Reading the interface of a minibinder against a WD40 repeat domain

A surface phenylalanine was the most distinctive residue of this site, lying beside a strand that carried two leucines. It belonged to the target, a WD40 repeat domain-containing protein from Nostocales. Nothing was measured in a lab: all structures were computed, and every effect was judged from the predicted interface.

Target sequence: MEATASGDGSVKLWTLDGKLFRTLVGHSAAVWRVAFNQDGKMVASGSGDNTVKLWTLDGKLHKTLKGHTAAIWGVAFSPDGKILASGSVDATVKLWKLDGTEITTLRGHTAAIRQIAISPDGSFIASGGDDNTLILWNLQRILHLDALNYGCKLVQDYLKTNTAVEKGETRAESLRDRLLCNHSQN

Starting binder: SLRAEIAYLVKRAFPKMSDERRAELTQQLIDAYDAERDGDAGAVQLPDADERPPKPTPDATERPGDGNQ

Co-folded model of the target and the binder:
């Protein structure tokens, strides 16, 4: 099975002998990039409508990933199929769970991202942009930091509801140190 | 290995670049990453605009088998 991006806003799926198998319709602007997940049962499409769409091969739209503010020029699945990365003209990489949850936004590029890829063992993302940079991102570290930052956010939200504890950035940082909130930011 | 993972990414980004230049870029990325130990990322400045990854085409209807050629 092969997939093609289309300027008409569709994704076309083809059999290996070149016959049209299915047309995935839903984007409102040109599709710039498509990718299969590792088992080939899901397709991601990045579009000039500023969204990524996730499709199953039976043509069902699984999710629309909204958050980018410009066209999506790159999409890639992690090797385990659980994470999608998107690279955009808005100069950001975004990481997504397949349920539509945005994990984080990777900021470092200063111009449109032309291409992204995830390494075969899932440990790195590479992104190349119009800013003449190639950035290598440590995906495993980023996902670990996101998990710790979520725990820190829960503690911070608790501290906001208890004024005796929430006052002073020093106390919040000290509590995060005891909950390991601070070690991953270094 | 770290080198193998990074070399894969460089080859995907620059399929028309010479093997020697890709190896140099791979090493530059490794060095940048090592210099940022415990950081999220390492970055390499590309010296020439011609070494940037190709832009996607606006009418990408003719890209069958991009991953399955």
């Amino acid at each position: 099975m092969e997939a093609t991006a289309s300027g008409d806003g569709s994704v076309k799926l083809w059999t290996l002998d070149g016959k049209l198998f299915r047309t995935l319709v839903g984007h409102s602007a040109a599709v710039w990039r498509v990718a299969f997940n590792q088992d080939g049962k899901m397709v991601a499409s990045g579009s000039g409508d500023n969204t990524v769409k996730l499709w199953t091969l039976d043509g069902k739209l699984h999710k629309t990933l909204k958050g980018h503010t410009a066209a999506i020029w790159g999409v890639a699945f992690s090797p385990d199929g659980k994470i999608l990365a998107s690279g955009s003209v808005d100069a950001t990489v975004k990481l997504w769970k397949l349920d539509g949850t945005e994990i984080t936004t990777l900021r470092g590029h200063t111009a449109a991202i032309r291409q992204i890829a995830i390494s075969p063992d899932g440990s790195f993302i590479a992104s190349g942009g119009d800013d003449n940079t190639l950035i290598l991102w440590n995906l495993q570290r980023i996902l670990h930091l996101d998990a710790l930052n979520y725990g820190c956010k829960l503690v911070q939200d608790y501290l906001k509801t208890n004024t005796a504890v929430e006052k002073g950035e020093t106390r919040a940082e000290s509590l995060r140190d005891r909950l390991l909130c601070n070690h991953s930011q270094n | 290995s770290l080198r193998a993972e990074i070399a894969y990414l460089v080859k995907r980004a620059f399929p028309k670049m010479s093997d020697e230049r890709r190896a140099e870029l791979t090493q530059q990325l490794i060095d940048a990453y090592d210099a940022e130990r415990d950081g999220d990322a390492g970055a390499v400045q590309l010296p020439d605009a011609d070494e940037r990854p190709p832009k996607p085409t606006p009418d990408a209807t003719e890209r069958p088998g991009d991953g399955n050629q």

The 69-residue binder began with two helices resting on the target's F124, L134 and L136. A short binder strand, residues 41 to 45, paired with the target's backbone, and a long tail ran past the target's R114, W73 and W32. Each candidate below was made from, and compared with, the best design up to that point, which I call the baseline. All replacements were in the binder.

1. L46→F with D59→L was expected to make no real difference. Just past the binder's strand, F46 kept leucine's backbone hydrogen bond to the target's N132 and spread onto T133 and L134, while neighbouring binder residue Q45 traded two hydrogen bonds to the target's backbone for one to T133. In the tail, L59 only grazed the target, as the aspartate had. The extra hydrophobic surface brought no net gain, and the starting design remained the baseline.

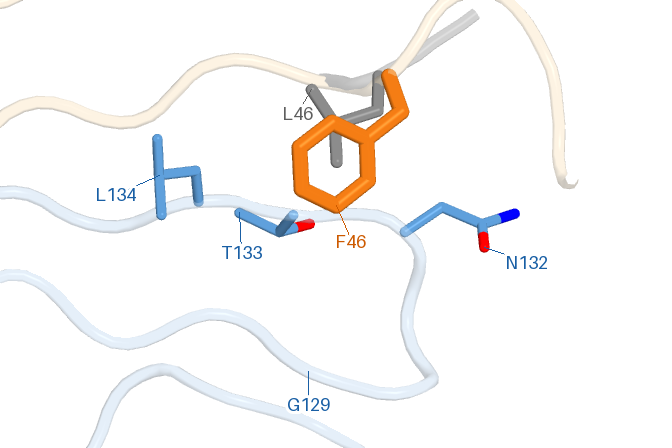
L46→F near the target's N132, T133 and L134, with the old side chain in gray, the new one in orange and target residues in blue. Here and below, any dashes link polar atoms that lie close in one sampled model; the text follows the consensus of the predictions, so the two can differ.

2. Pairing E5→Q with Y8→V also left the prediction about level. In the first helix, E5 had hydrogen-bonded to the target's S119 but sat close to the like charge of D121. Glutamine removed that repulsion and kept a bond to the D121 backbone, though it gave up the S119 bond and contact with F124. The smaller V8 held the target's P120 but no longer reached S119. Gains and losses may have cancelled, and neither replacement was kept.

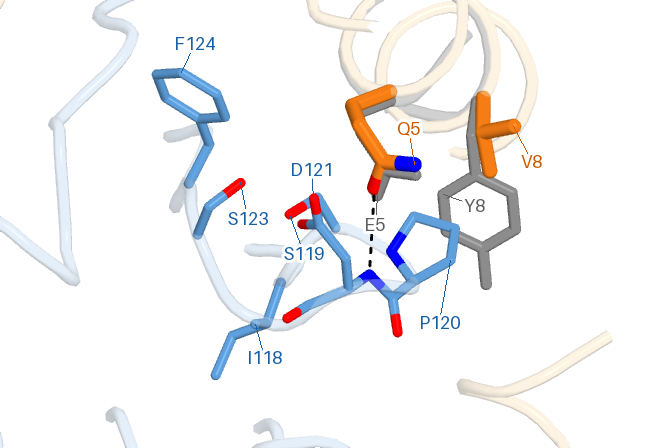
E5→Q and Y8→V beside the target's S119, P120, D121 and F124.

3. E5→K and P58→M together were expected neither to help nor to hurt. Lysine turned the repulsion with the target's D121 into a salt bridge and hydrogen-bonded to S123 instead of S119. In the tail, M58 kept proline's contact with the target's W32 and added G7. Salt bridges exposed to water often contribute little, which could explain why the baseline stood.

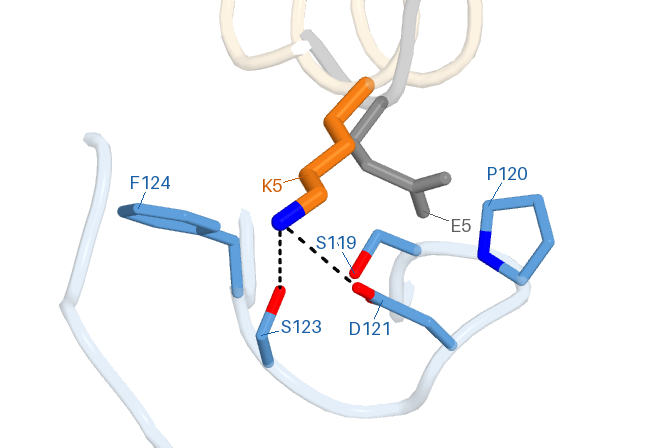
E5→K among the target's S119, D121, S123 and F124.

4. E5→Q with D40→L was expected to help, and both replacements entered the baseline. Q5 behaved as in candidate 2. In the loop before the binder's strand, D40 had formed a salt bridge with the target's R141. Leucine kept the backbone bond to N138 and lay against R141, I142 and L145, a helical surface whose nonpolar side chains suited it. The binder's tail also gained bonds to the target's Q115 and A5, while binder R12 lost its backbone bond to Q115. L40 seemed the likelier source of the gain, but it was never tested alone.

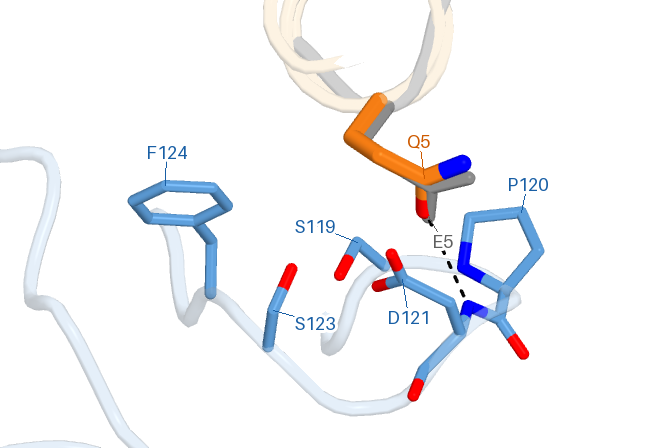
E5→Q next to the target's S119, D121 and F124.

5. On its own, A13→L was expected to help a great deal. Alanine, at the end of the first helix, had hardly reached the target's Q115. Leucine extended across Q115, I116, A117, A126 and S127. The two target alanines presumably left a shallow hollow that a larger nonpolar side chain could fill and shield from water. This was the only replacement, so the credit was clear, and L13 was carried forward.

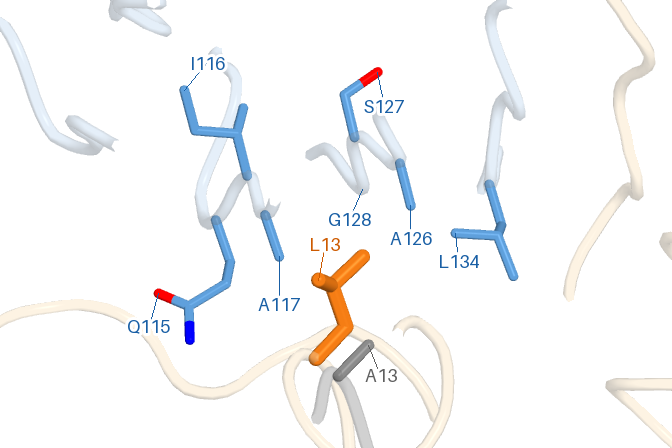
A13→L facing the target's Q115, I116, A117, A126 and S127.

6. E36→N had no appreciable predicted effect. The position lay in the loop after the second helix, and neither glutamate nor asparagine made lasting contact with the target. Removing a charge there apparently mattered little, so the baseline kept E36.

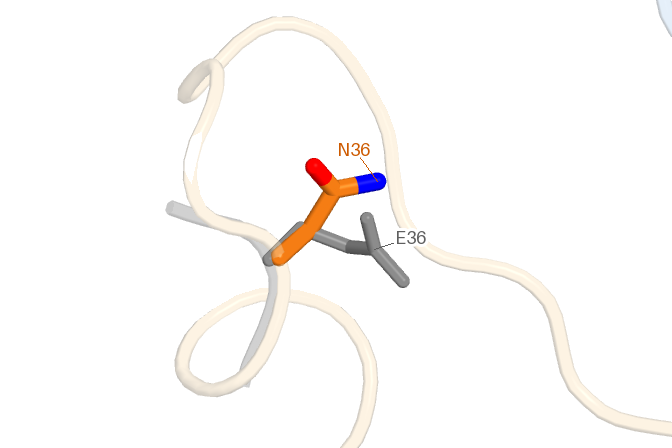
E36→N, with no target residue close enough to be drawn.

7. The combination of L9→F and R12→F was expected to hurt badly and was discarded. In the first helix, L9 had already covered the target's A117, I118, S119, F124 and A126, and phenylalanine added I125 and L136. F12 rested on A117 without the backbone bond to Q115 that R12 made in some models. Meanwhile the binder's L13 lost I116 and A117, and Q5 lost its bond to the D121 backbone. The two rings probably crowded the helix out of its seat, though their shares could not be separated.

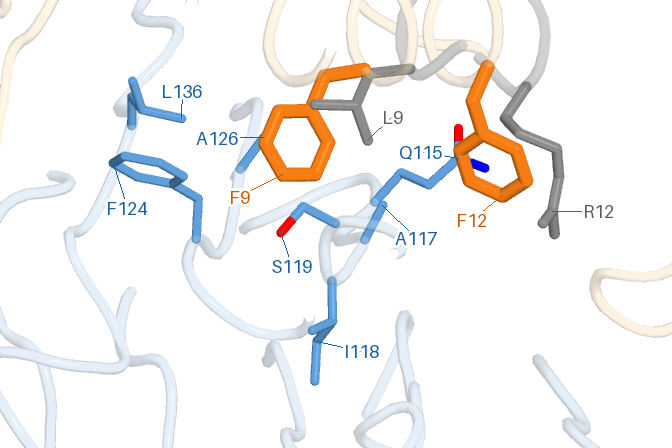
L9→F and R12→F over the target's A117, F124, A126 and L136.

8. L13→I together with L46→E was expected to hurt, so the baseline kept both leucines. Isoleucine, which branches closer to the backbone, lost the target's A117 and S127 and touched L134 instead. E46 retained the backbone bond to N132 and added contact with T133, but brought a negative charge near the target's acidic D130 and D131. Binder Q45 also lost bonds to D131 and T133. Either a poorer fit at 13 or a disturbed strand end could have been responsible.

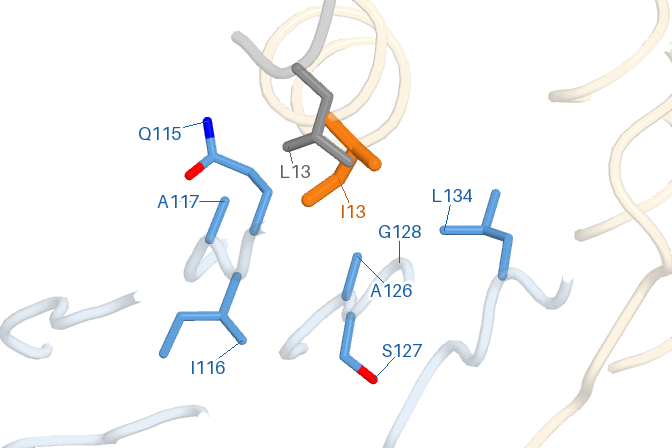
L13→I near the target's Q115, I116, A117, A126 and L134.

9. The single replacement A43→N was also expected to hurt. In the middle of the binder's strand, alanine had only brushed the target's T133, L134 and I135. Asparagine pressed against I135 without gaining a hydrogen bond, and binder Q45 lost its bond to T133. A polar amide is a poor partner for isoleucine, and asparagine is not a strong strand former, so both factors may have contributed. A43 stayed.

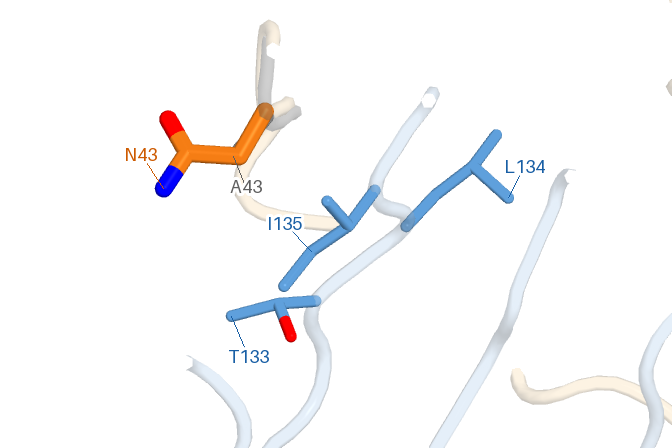
A43→N alongside the target's T133, L134 and I135.

10. With Q5→E and R52→L, the prediction hardly moved. Glutamate recovered its bond to the target's S119 and its contact with F124, along with the repulsion from D121. In the tail, L52 gave up arginine's salt bridge to the target's D130 and its hydrogen bonds to D130 and N132. It also escaped the like charge of R114, while still touching R114 and N132. Each position appeared to trade an attraction against a repulsion, and the baseline was unchanged.

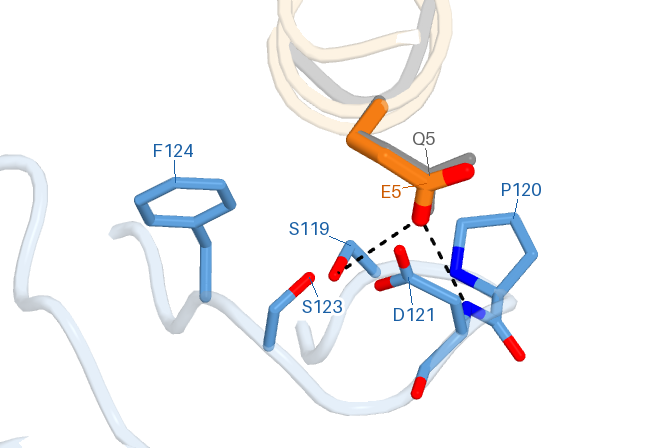
Q5→E beside the target's S119, D121 and F124.

11. R63→S was expected to leave binding much as it was. Arginine, far along the tail, had no persistent partner, whereas serine hydrogen-bonded to the target's E2. One polar contact on a presumably flexible segment seemed to be worth little, and serine was not adopted.

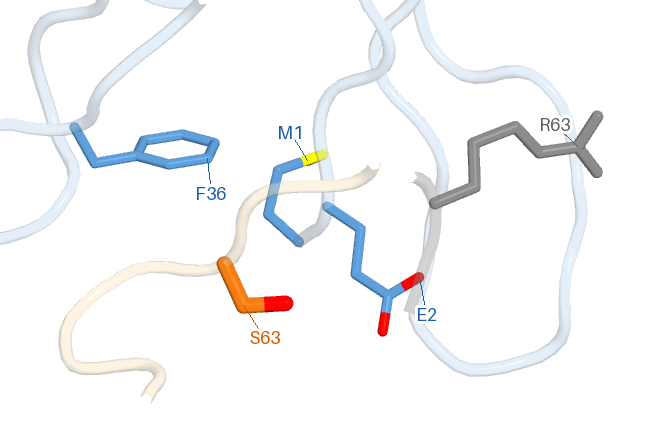
R63→S near the target's M1, E2 and F36, with the old binder laid onto the new pose.

12. V44→A combined with L46→R was expected to hurt severely, and both were dropped. V44 had made a backbone hydrogen bond to the target's L134, whereas alanine scarcely touched it. R46 still lay against N132 but lost the backbone bond there, and binder Q45, between the two, lost its bonds to D131, N132 and T133. This end of the strand pairing had in effect come undone. Valine favors strands much more than alanine does, which offered one explanation, although arginine may have shared the blame.

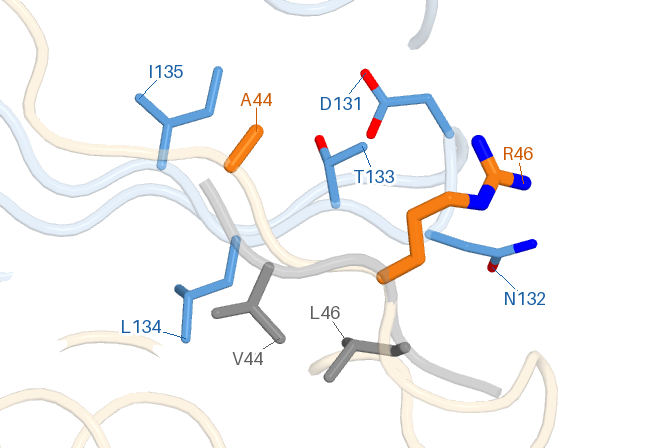
V44→A and L46→R along the target's D131, N132, T133 and L134.

13. A large loss was predicted for L25→A with P56→Q: the pair was expected to hurt and was set aside. L25, in the second helix, had leaned on the target's L134, and alanine fell short of the target altogether. In the tail, P56 had nestled against the target's W32 and W73, a common arrangement for proline and aromatic rings. Glutamine kept W73 and hydrogen-bonded to the target's R33 and Q115, but lost W32. The new polar bonds apparently could not make up for what was lost at one or both positions.

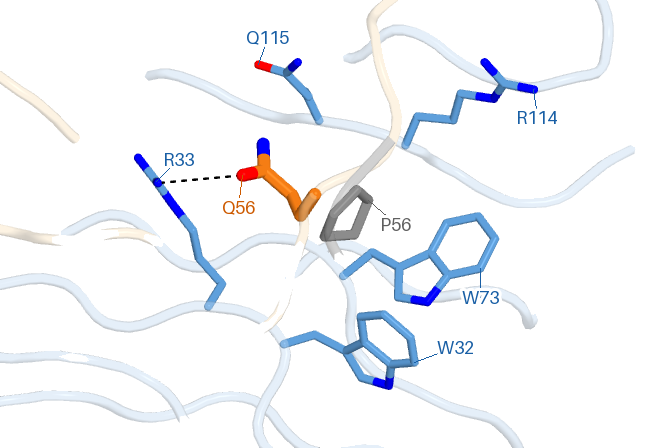
P56→Q among the target's W32, R33, W73 and Q115.

14. Q5→W alone was expected to hurt. Tryptophan left the target's D121 and spread over A117, I118, S119, P120, F124 and A126, much of which its neighbours in the helix already covered. The binder's Y8 lost S119 and P120, and L9 lost I118. The bulky ring seemed to displace useful contacts, unlike the slimmer glutamate, glutamine and lysine seen here earlier. The baseline retained Q5.

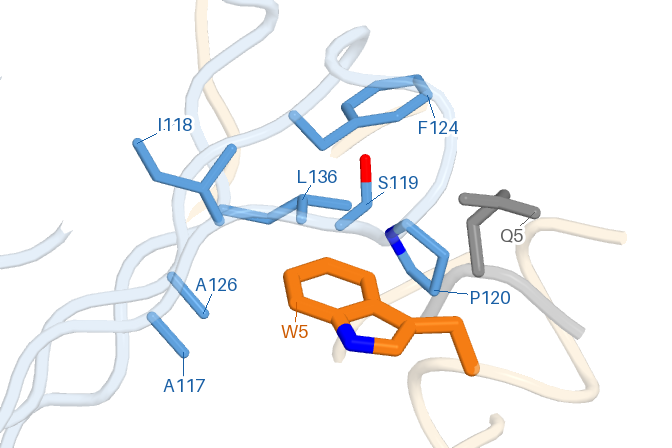
Q5→W against the target's A117, I118, S119, P120 and F124.

15. Y8→R and L29→W were jointly expected to hurt a lot, and neither was kept. R8 held the target's P120 but lost S119, much as valine had in the neutral candidate 2. In the second helix, L29 had touched the target's L134 and L136. Tryptophan added A126, I135 and a bond to the L134 backbone, but binder L9 lost F124 and binder L13 lost I116 and A117. Crowding by W29 was a plausible cause, though this pair could not establish it.

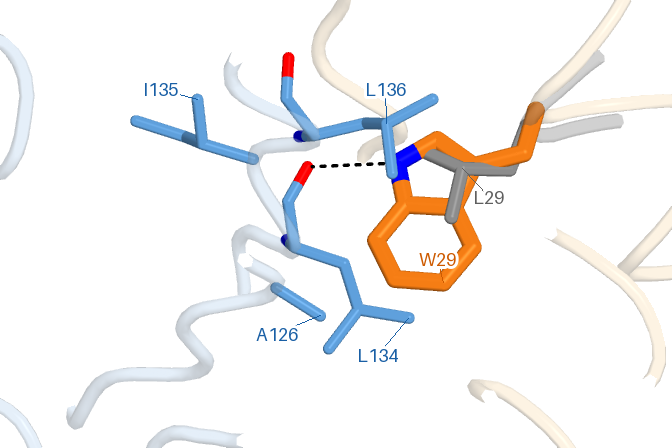
L29→W by the target's A126, L134, I135 and L136.

16. Little change was expected from A49→H with E62→D. Both tail positions had previously just skimmed the target. H49 gained a hydrogen bond to the target's N132, while D62 bonded to the backbone of the target's A3 and F36 and lay against V34, A35 and F36. The contacts did not explain why these additions brought no benefit, and the baseline stayed as it was.

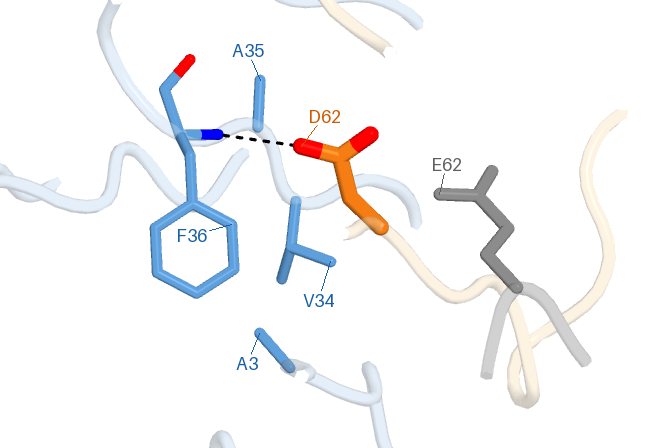
E62→D near the target's A3, V34, A35 and F36, with the old binder laid onto the new pose.

17. L13→N with A41→V was expected to hurt and was not retained. Asparagine abandoned the surface that leucine had covered, from the target's Q115 to S127, and instead bonded to the G128 backbone and touched L134. At the start of the binder's strand, V41 kept the target's W137 and added L175 and L179, while binder Y33 lost contact with N138. Given candidate 5, the loss of leucine's nonpolar fit was the likelier cause, although V41 was not tested separately.

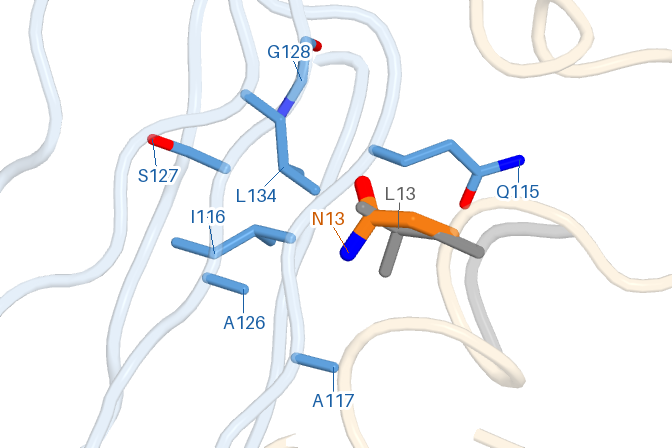
L13→N near the target's Q115, A117, A126, G128 and L134.

18. R37→P plus G42→V was expected to help, and both joined the baseline. Neither arginine nor proline at loop position 37 made lasting contact with the target. In the strand, V42 kept glycine's backbone bond to the target's L136 and added a side chain against that leucine. The binder's L29 and Y33 gave up contact with L136, and Y33 lost its bond to N138. Valine may have steadied the strand while covering L136, and proline may have stiffened the loop, but the two effects were not separated.

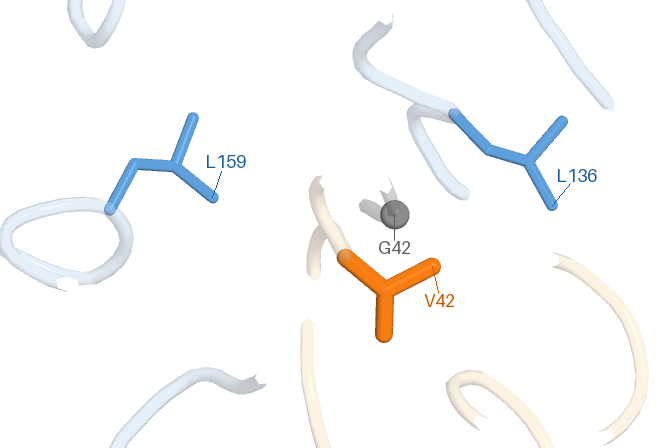
G42→V next to the target's L136 and L159.

The best design overall was candidate 18, carrying E5→Q, A13→L, R37→P, D40→L and G42→V. It was predicted to bind far better than the starting design, and its modelled interface was a confident one.

Final binder: SLRAQIAYLVKRLFPKMSDERRAELTQQLIDAYDAEPDGLAVAVQLPDADERPPKPTPDATERPGDGNQ

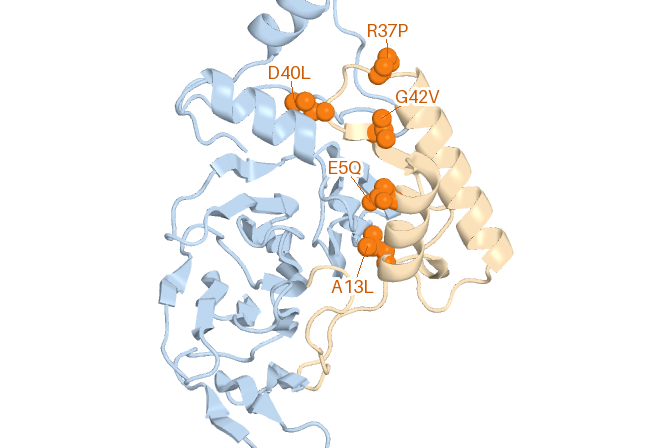
The whole final complex, with the target in pale blue, the binder in pale orange and side chains that differ from the start as orange spheres.

For this target, the predictions favored medium-sized nonpolar side chains on the helices. The clearest case was leucine at binder position 13, over the target's A117 and A126. Binder L9 covered the surface beside F124, and L25 and L29 rested on L134. Position 5 tolerated slim polar or charged residues. Tryptophan there was unfavorable, as were the pairs that put large rings at 9 and 12 or at 29, even though those rings touched more of the target.

They also favored an intact backbone pairing between binder residues 40 to 46 and the target's N132 to N138. The best design had leucine at 40 against the target's I142 and L145, valines at 42 and 44, alanine at 43 and leucine at 46. Asparagine at 43 was one to avoid, and both pairs that put a charge at 46 fared worse. In the tail, P56 against the target's two tryptophans looked worth preserving, while extra polar contacts elsewhere brought no predicted gain.